Swapping residues in a nanobody against a winged helix-turn-helix protein

The target, from a Streptomycetaceae protein containing a winged helix-turn-helix domain: MIMRTEVLGHIRTLGLPISARNLFDLLTEVQQAGGAIPESQQELAATLKTSPSVLSRAMRRLCELNIVLRTTRYKYTLHPLVAGYETENDMETAISDALQQIADGELPPIAAQPPTKRHLAAVS

The starting nanobody, 122 residues long: QVQLQESGGGLVQAGGSLRLSCAVSGSIYDILMRDWYRQAPGKQRELVASLTSNGWKTYADSVKGRFTITRDNAKNTVYLQMNSLKPEDTAVYYCHAVVLLEDDEDEPDDYWGQGTQVTVSS

Structure prediction before any mutation:
């Protein structure tokens, strides 16, 4: 599985709490090629030896930074720019597609820096 | 308690357009996903479009380029703009949301609207 080392270095700068960092490291280990996470939240929590509430908040933190994307209520994928791939050609195709989707406003970019305050766009 | 209310369905000629709306109300901490599903008679319900809280949009292949999902966070409303409608788009369209409630911020739950009929005539 091939992953981009520069994106992994960037993620270290985002101020992840230890629970979210431990979760991220596990996700990179268990991912399918392209980033899909087959494990359930219960399985991930059991592996990390943590409570469901700690896992849920860790996953939300990774989603807030766009390191992880939610695909359903129960399923997640690593962002295409973070995910591992079987070949360099697969990776370059996926990165090119992801960058186009970001430019089109259909895929959010990975956070450039830690959020200092959460934006509450629905406050009203 | 969370309620989803669809509107904007109806009868339209092929090639026409409709805009569906879904208002989400209740004791909501956050809305993690907003989706549109559809179900034609005798078929399984299928995902049409999805929008995550951080702006990730995905579409079924059958509607790509014709349908657009958007939202208005101030109104807690999600929209589906449906252009270039075809008879095979005829279905009941359901709004769906994955929501965190104010009293259970750790466990998201699924909520569904009652559905709105879209009928595309030739």
């Amino acid at each position: 599985m091939i992953m981009r080392t520069e994106v992994l270095g960037h993620i270290r700068t985002l101020g992840l709490p230890i629970s979210a960092r431990n979760l991220f490291d596990l996700l990179t280990e268990v991912q399918q090629a392209g980033g899909a996470i087959p494990e359930s939240q219960q399985e991930l929590a059991a592996t990390l030896k943590t409570s469901p509430s700690v896992l849920s908040r860790a996953m939300r933190r990774l989603c807030e930074l766009n390191i992880v994307l939610r695909t359903t209520r129960y399923k997640y994928t690593l962002h295409p720019l973070v995910a591992g791939y079987e070949t360099e050609n697969d990776m370059e195709t996926a990165i090119s597609d992801a960058l186009q989707q970001i430019a089109d406003g259909e895929l959010p970019p990975i956070a450039a820096q830690p959020p200092t305050k959460r934006h509450l766009a629905a406050v009203s | 308690q969370v309620q989803l209310q669809e509107s904007g369905g109806g009868l339209v000629q092929a090639g026409g357009s409709l805009r569906l709306s879904c208002a989400v109300s209740g004791s909501i901490y956050d809305i993690l996903m907003r989706d549109w599903y559809r179900q034609a008679p005798g078929k399984q319900r299928e995902l049409v479009a999805s929008l995550t809280s951080n702006g990730w949009k995905t579409y079924a292949d059958s509607v790509k380029g014709r349908f657009t999902i958007t939202r208005d966070n101030a109104k807690n409303t999600v929209y589906l703009q449906m252009n270039s409608l075809k008879p095979e788009d005829t279905a009941v369209y359901y709004c769906h949301a994955v929501v965190l409630l104010e009293d259970d911020e750790d466990e998201p739950d699924d909520y569904w609207g009652q559905g709105t009929q879209v009928t595309v005539s030739s």

The target site is rich in arginine, with Arg57 and Arg60 on a helix, Arg70 on a strand and Arg73 in a loop. It also takes in Asn66, the strand residues around Arg70, and a loop bearing Glu106, Leu107 and Pro108. Numbering is sequential along each chain and follows no antibody scheme.

All structures and changes in binding here are computed, not measured. Each step makes one or more swaps in the incumbent, the best design so far, and only improvements carry forward.

Binder Tyr29 grazes target Arg60, and binder Gly55 grazes the target's Glu106 loop. Will the target be bound less tightly after Tyr29→Asp + Gly55→Ala? Yes, less tightly, by prediction. Asp29 makes no lasting contact and Ala55 still only grazes the loop, so the contacts explain little.

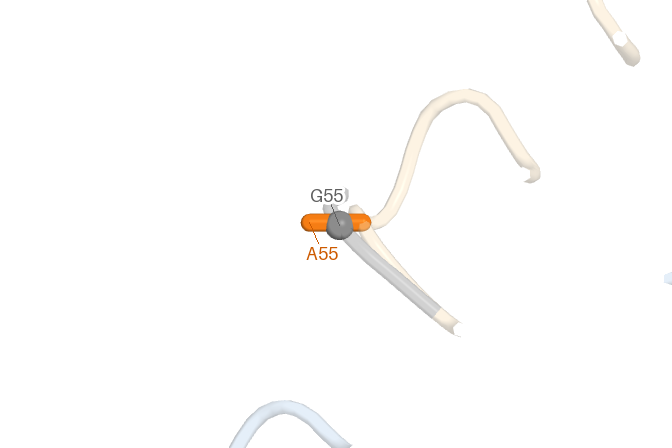
Gly55→Ala, with the old side chain gray and the new orange; target residues, blue in close-ups, are too distant to appear here. Each close-up shows one of several predicted models, with close polar atoms joined by dashes; some don't hold up in repeat predictions, and the text doesn't count them.

Binder Met33 rests on target Arg70, Thr71 and Thr72, while binder Asn54 hydrogen-bonds to target Asn66 and the Cys63 backbone. Does Met33→Leu + Asn54→Thr help or harm binding? It is predicted to help, and both swaps are kept. Leu33 rests on Thr72, Thr54 keeps the Asn66 bond and meets target Glu64, and binder Leu32 now reaches target Arg60. The compact side chains may seat the loops better, though neither can be credited alone.

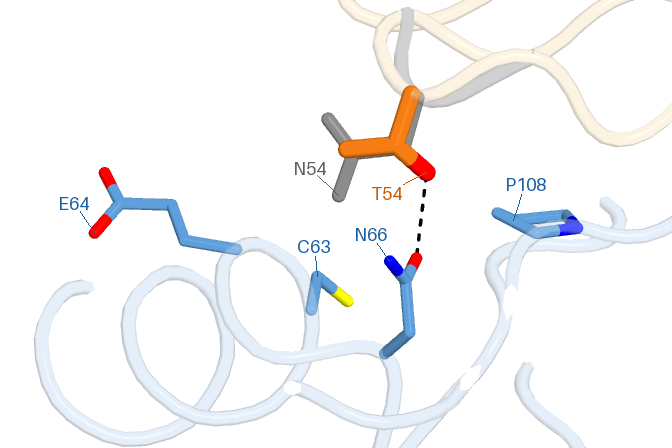
Asn54→Thr, with target Cys63, Glu64, Asn66 and Pro108.

Binder Thr54 lies against target Glu64 and Asn66, and binder Asp110 forms a salt bridge with target Arg73. Is binding gained or reduced with Thr54→Leu + Asp110→Thr? Predicted binding is greatly reduced, and no reliable complex emerges. Losing a hydrogen-bonding hydroxyl, a negative charge or both could be responsible.

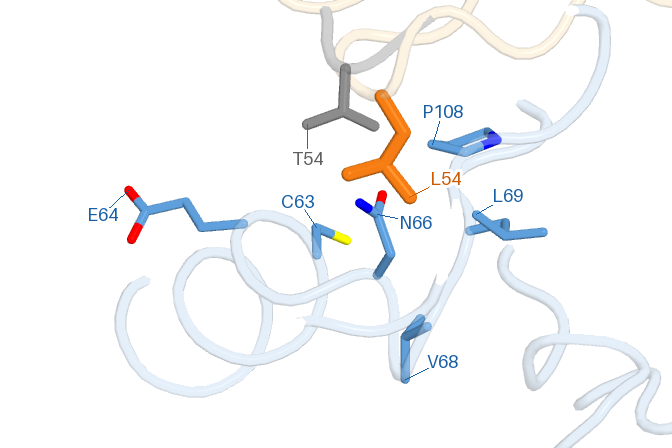
Thr54→Leu overlaid on the earlier pose, near target Cys63, Glu64 and Asn66.

Binder Ser53 has no lasting target contact. Which direction does binding move with Ser53→Gly? Sharply downward, in the prediction. Glycine makes no lasting contact either, so the interface offers no explanation.

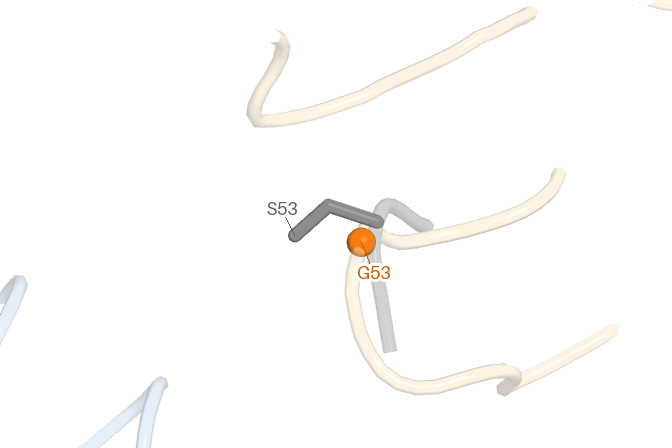
Binder Ser53→Gly, with no target residue close enough to draw.

Binder Leu32 nestles against target Arg60 and Arg70. Could you say whether Leu32→Tyr is favourable? It is predicted to be highly unfavourable, leaving the binder's placement uncertain. A large, rigid ring may not fit where leucine meets the two arginines.

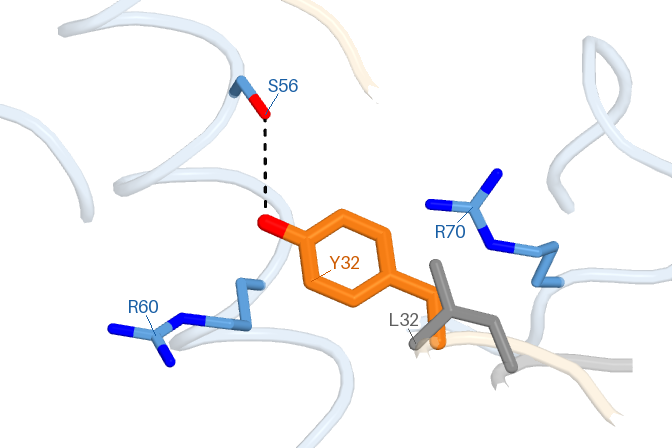
Leu32→Tyr, with target Ser56, Arg60 and Arg70.

Binder Asp106 forms salt bridges with target Arg57 and Arg60, and also contacts target Ser53 and Ser56. Will the target be held less tightly after Asp106→Trp? Yes, the computed binding is far weaker, with no dependable arrangement of the pair. Removing a negative charge beside two arginines is a likely cause.

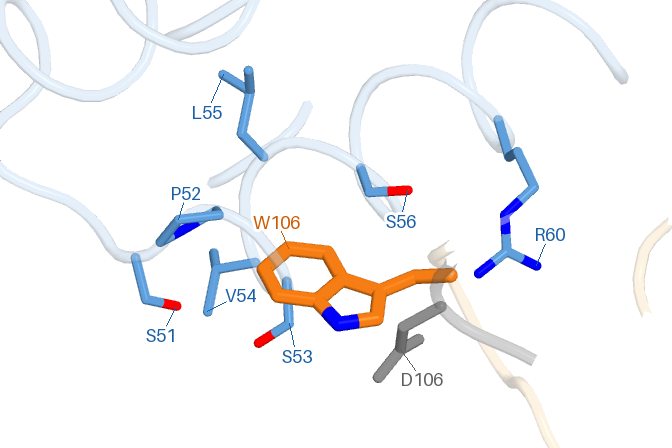
Asp106→Trp overlaid on the earlier pose, near target Ser53, Ser56 and Arg60.

Binder Trp56 lies on target Leu69, Thr71, Leu107 and Pro108, while binder Lys57 rests on target Glu106, their backbones hydrogen-bonded. Does Trp56→Leu + Lys57→Asn help or harm? It badly harms predicted binding, and the binder cannot be placed reliably. Asparagine could still make a backbone bond, so suspicion falls on losing tryptophan's broad surface, though the paired swaps cannot prove it.

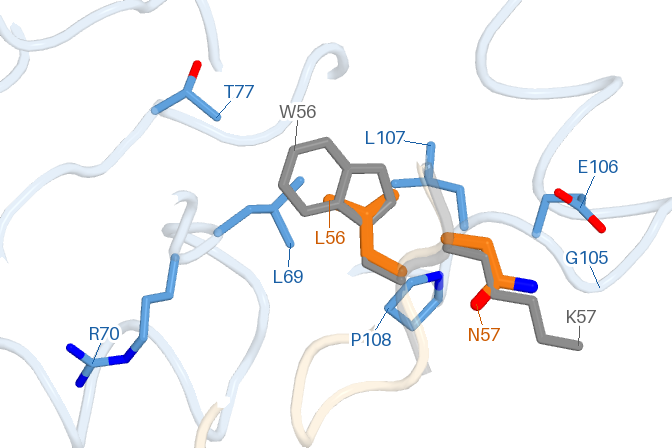
Trp56→Leu + Lys57→Asn overlaid on the earlier pose, near target Leu69, Glu106, Leu107 and Pro108.

Binder Trp56 covers that largely nonpolar patch, and binder Asp109 pairs with target Arg73. Is binding gained or reduced with Trp56→Tyr + Asp109→Tyr? Modelled binding is much reduced, and the geometry is uncertain. A smaller ring may cover the patch poorly, but the change at position 109 could also contribute.

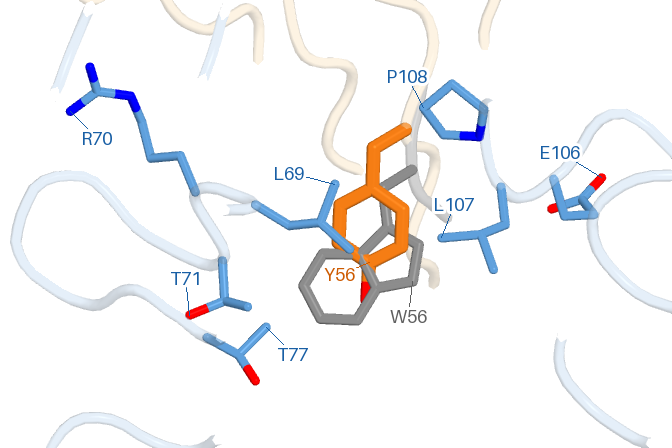
Trp56→Tyr, near target Leu69, Thr71, Leu107 and Pro108.

The binder's own Pro108, in CDR3, hydrogen-bonds through its backbone to target Arg73. Which way does binding move with Pro108→Glu? Upward, by prediction, and Glu108 joins the incumbent. It forms salt bridges with target Arg60 and Arg70. Binder Leu33 and Trp56 also settle against Arg70, while binder Asp106 loses its backbone bond to target Ser56. Placing a carboxylate between two positive side chains probably outweighs that loss.

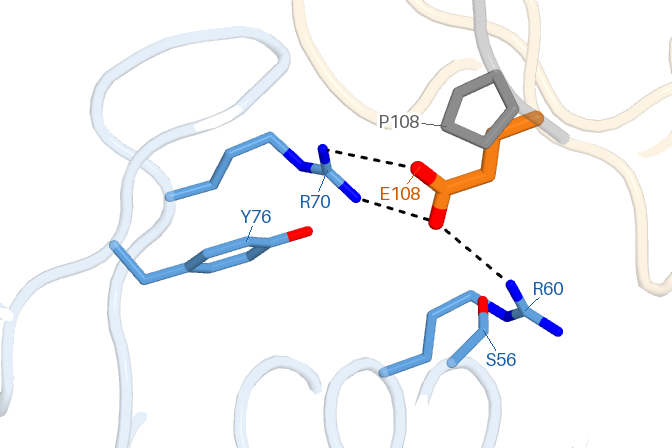
Binder Pro108→Glu, with target Ser56, Arg60, Arg70 and Tyr76.

Binder Ser50 makes no lasting target contact, and binder Thr52 leans on target Arg70. Would Ser50→Thr + Thr52→Ser be a favourable change? No, it is computed to be unfavourable. Thr50 only brushes target Thr71, and Ser52 scarcely reaches Arg70. Binder Leu32 also leaves Arg70, and binder Asp109 loses its bridge to target Arg73. Looser packing around Arg70 is a plausible cause.

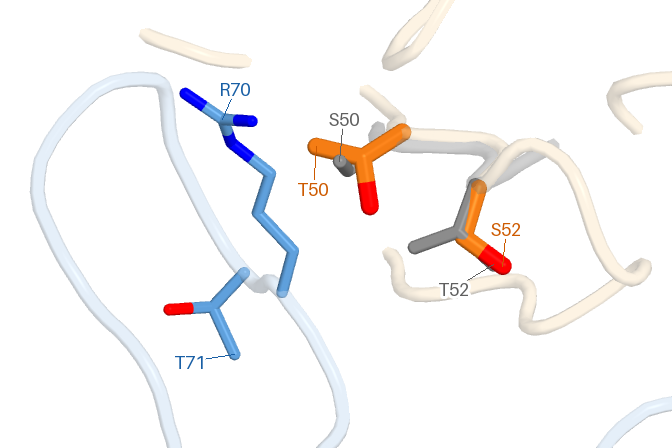
Ser50→Thr + Thr52→Ser, with target Arg70 and Thr71.

Binder Asp30 has no regular partner on the target. Will binding be less tight after Asp30→Glu? Yes, it is expected to weaken. The longer side chain brings its negative charge near target Glu64, and the two probably repel.

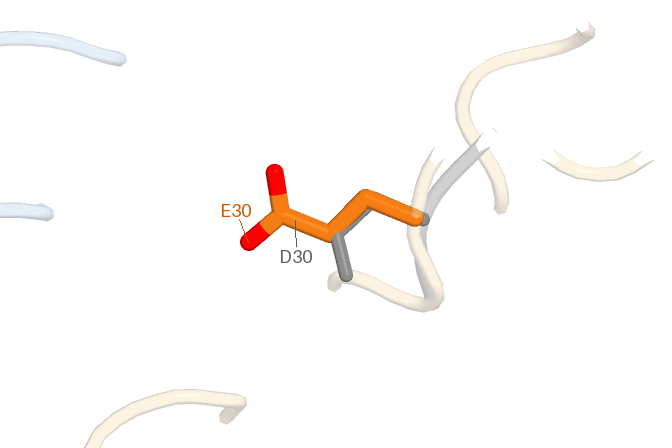
Asp30→Glu, with no target residue close enough to draw.

Binder Thr52 touches target Arg70, while binder Asp106 touches target Ser53 and bridges Arg57 and Arg60. Does Thr52→Ile + Asp106→Thr help or harm? It does severe predicted harm, yielding no trustworthy complex. Threonine cannot replace aspartate's charge and isoleucine may crowd Arg70, but their effects cannot be separated.

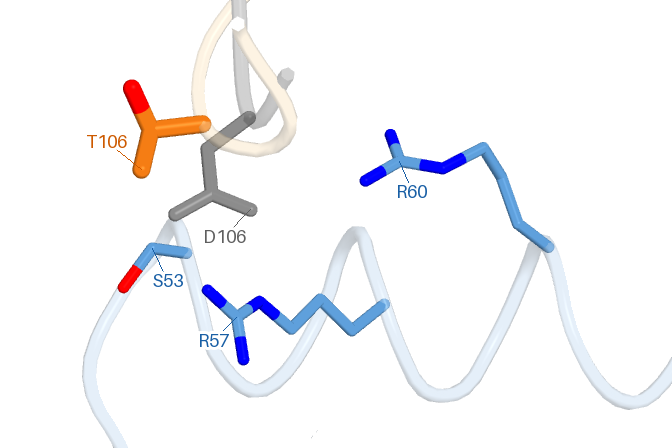
Asp106→Thr overlaid on the earlier pose, with target Ser53, Arg57 and Arg60.

Binder Leu32 sits against target Arg60 and Arg70, and binder Asp106 pairs with target Arg57 and Arg60. Is binding gained or reduced with Leu32→Met + Asp106→Tyr? Reduced, as modelled. Met32 retains only Arg60. Tyr106 touches target Ser53 and makes a backbone bond to target Ser56, but the salt bridges are gone. A ring can apparently fit here, which suggests that lost charge is the common problem at position 106.

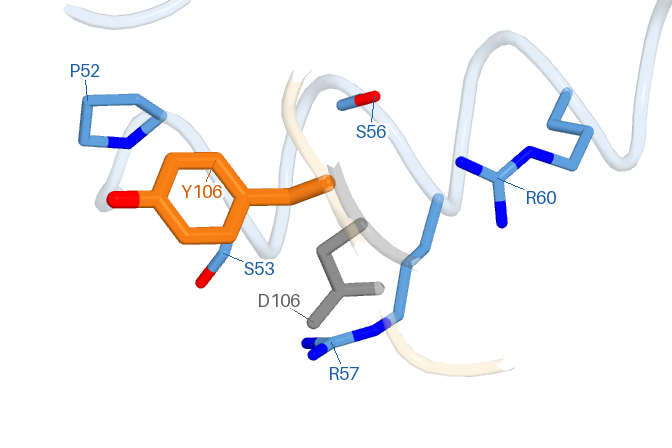
Asp106→Tyr, near target Ser53, Ser56, Arg57 and Arg60.

Binder Asp109 forms a salt bridge with target Arg73. Which direction does binding move with Asp109→Glu? Predicted binding stays about flat, and the incumbent stands. Glu109 hardly reaches Arg73, while binder Thr54 gains contact with target Glu64. This bridge seems dispensable, perhaps because binder Asp110 also pairs with Arg73.

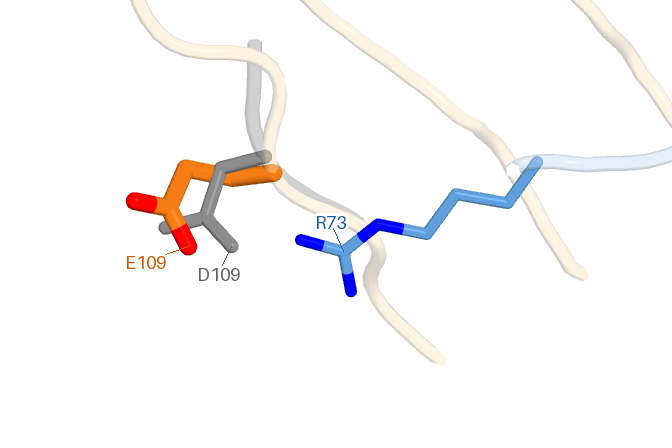
Asp109→Glu, with target Arg73.

Binder Arg34 makes no sustained contact with the target. Could you say whether Arg34→Met is favourable? It is strongly unfavourable in the prediction. Met34 also lacks a target partner, so contacts do not explain the drop. The arginine may help hold the nanobody's own loops in shape.

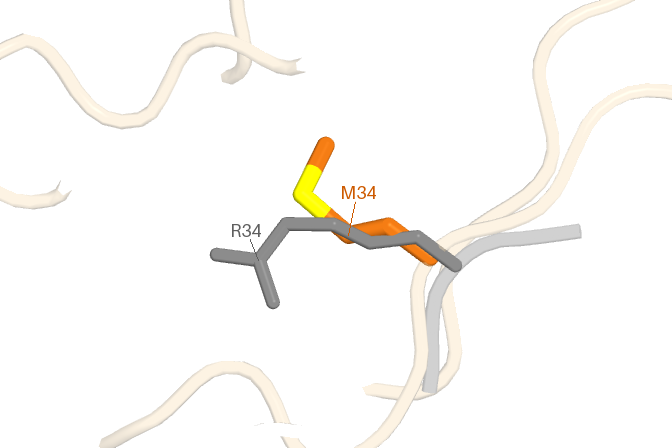
Arg34→Met, with no target residue close enough to draw.

Binder Gly55 skims target Gly105, Glu106 and Pro108. Will the target be bound less tightly after Gly55→Leu? Yes, far less tightly, as computed. Leu55 skims the same residues, and binder Asp109 loses its bridge to target Arg73, a loss tolerated earlier. This CDR2 position may need a backbone shape that glycine adopts easily, which would also fit the setback involving alanine.

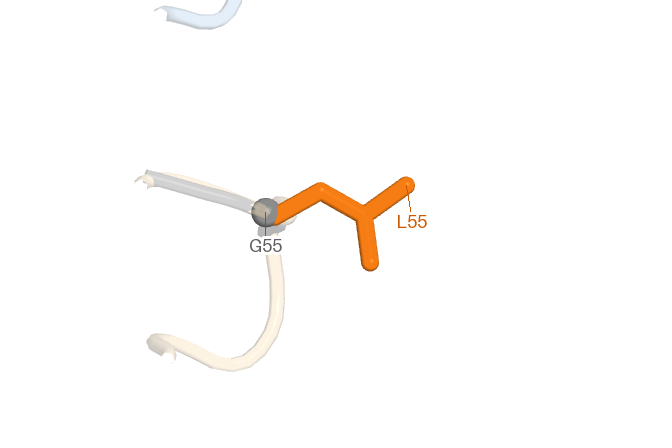
Gly55→Leu, with no target residue close enough to draw.

Binder Tyr59 only brushes target Glu106. Does Tyr59→Arg help or harm? It helps predicted binding, and Arg59 enters the incumbent. Its long, positive side chain forms a salt bridge with Glu106, probably turning a marginal contact into a useful attraction.

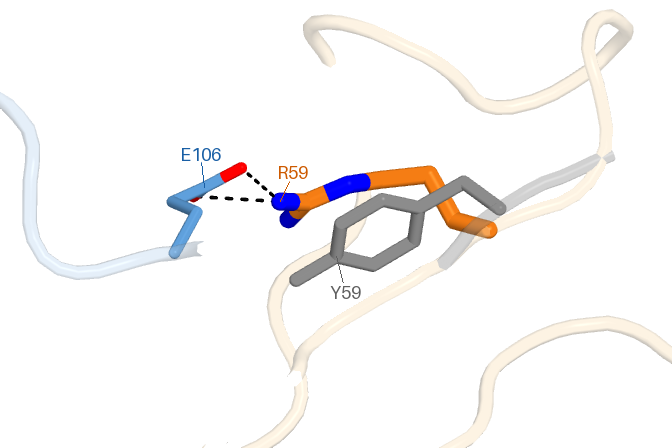
Tyr59→Arg, with target Glu106.

Binder Ser53 still lacks a lasting target contact. Is binding gained or reduced with Ser53→Gly in this incumbent? Neither; predicted binding is about unchanged, and serine stays. Gly53 finds no partner, and binder Asp106 loses its touch on target Ser53. The same swap was very costly before Glu108 and Arg59 arrived, so its effect may depend on the surrounding sequence, or the prediction may simply be variable here.

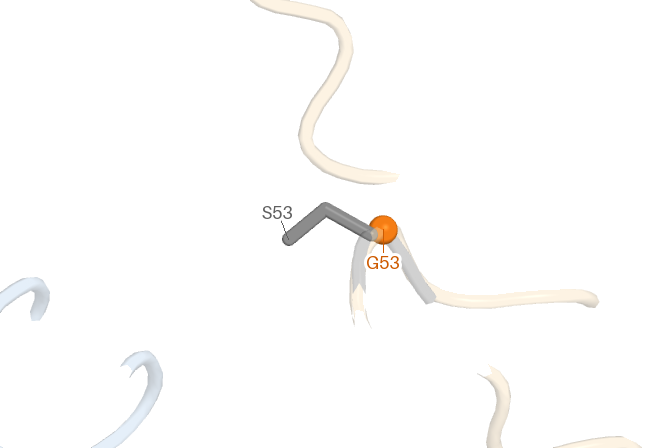
Binder Ser53→Gly, with no target residue near enough to show.

The best design carries Met33→Leu + Asn54→Thr + Tyr59→Arg + Pro108→Glu. Its interface is modelled with confidence, and it is predicted to bind far better than the starting nanobody.

Its sequence: QVQLQESGGGLVQAGGSLRLSCAVSGSIYDILLRDWYRQAPGKQRELVASLTSTGWKTRADSVKGRFTITRDNAKNTVYLQMNSLKPEDTAVYYCHAVVLLEDDEDEEDDYWGQGTQVTVSS

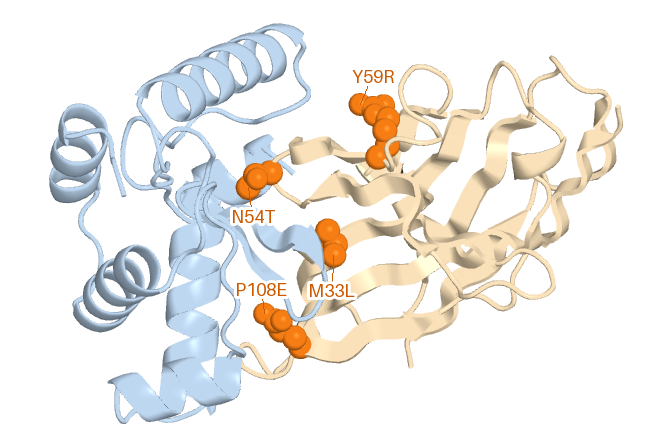
The whole final complex, with the target pale blue, the binder pale orange and side chains that differ from the start as orange spheres.

The predictions favour an acidic CDR3 facing the target's arginines: binder Asp106 for Arg57 and Arg60, Glu108 for Arg60 and Arg70, and Asp110 for Arg73, with the bridge from Asp109 apparently less important. They favour medium-sized nonpolar side chains at binder positions 32 and 33, where leucines lie against target Arg70. In CDR2, the preferred set is Thr52 against target Arg70, Thr54 bonding to target Asn66 and a broad Trp56 on the nonpolar patch. Target Glu106 is met by the backbone of binder Lys57 and the positive charge of Arg59. Several of these preferences rest on paired swaps and remain tentative.

The predictions disfavour removing the charge at binder position 106, putting tyrosine at 32, shrinking Trp56, enlarging Gly55 or extending an acid toward target Glu64. They also favour keeping binder Arg34, which appears to matter even without a lasting contact with the target.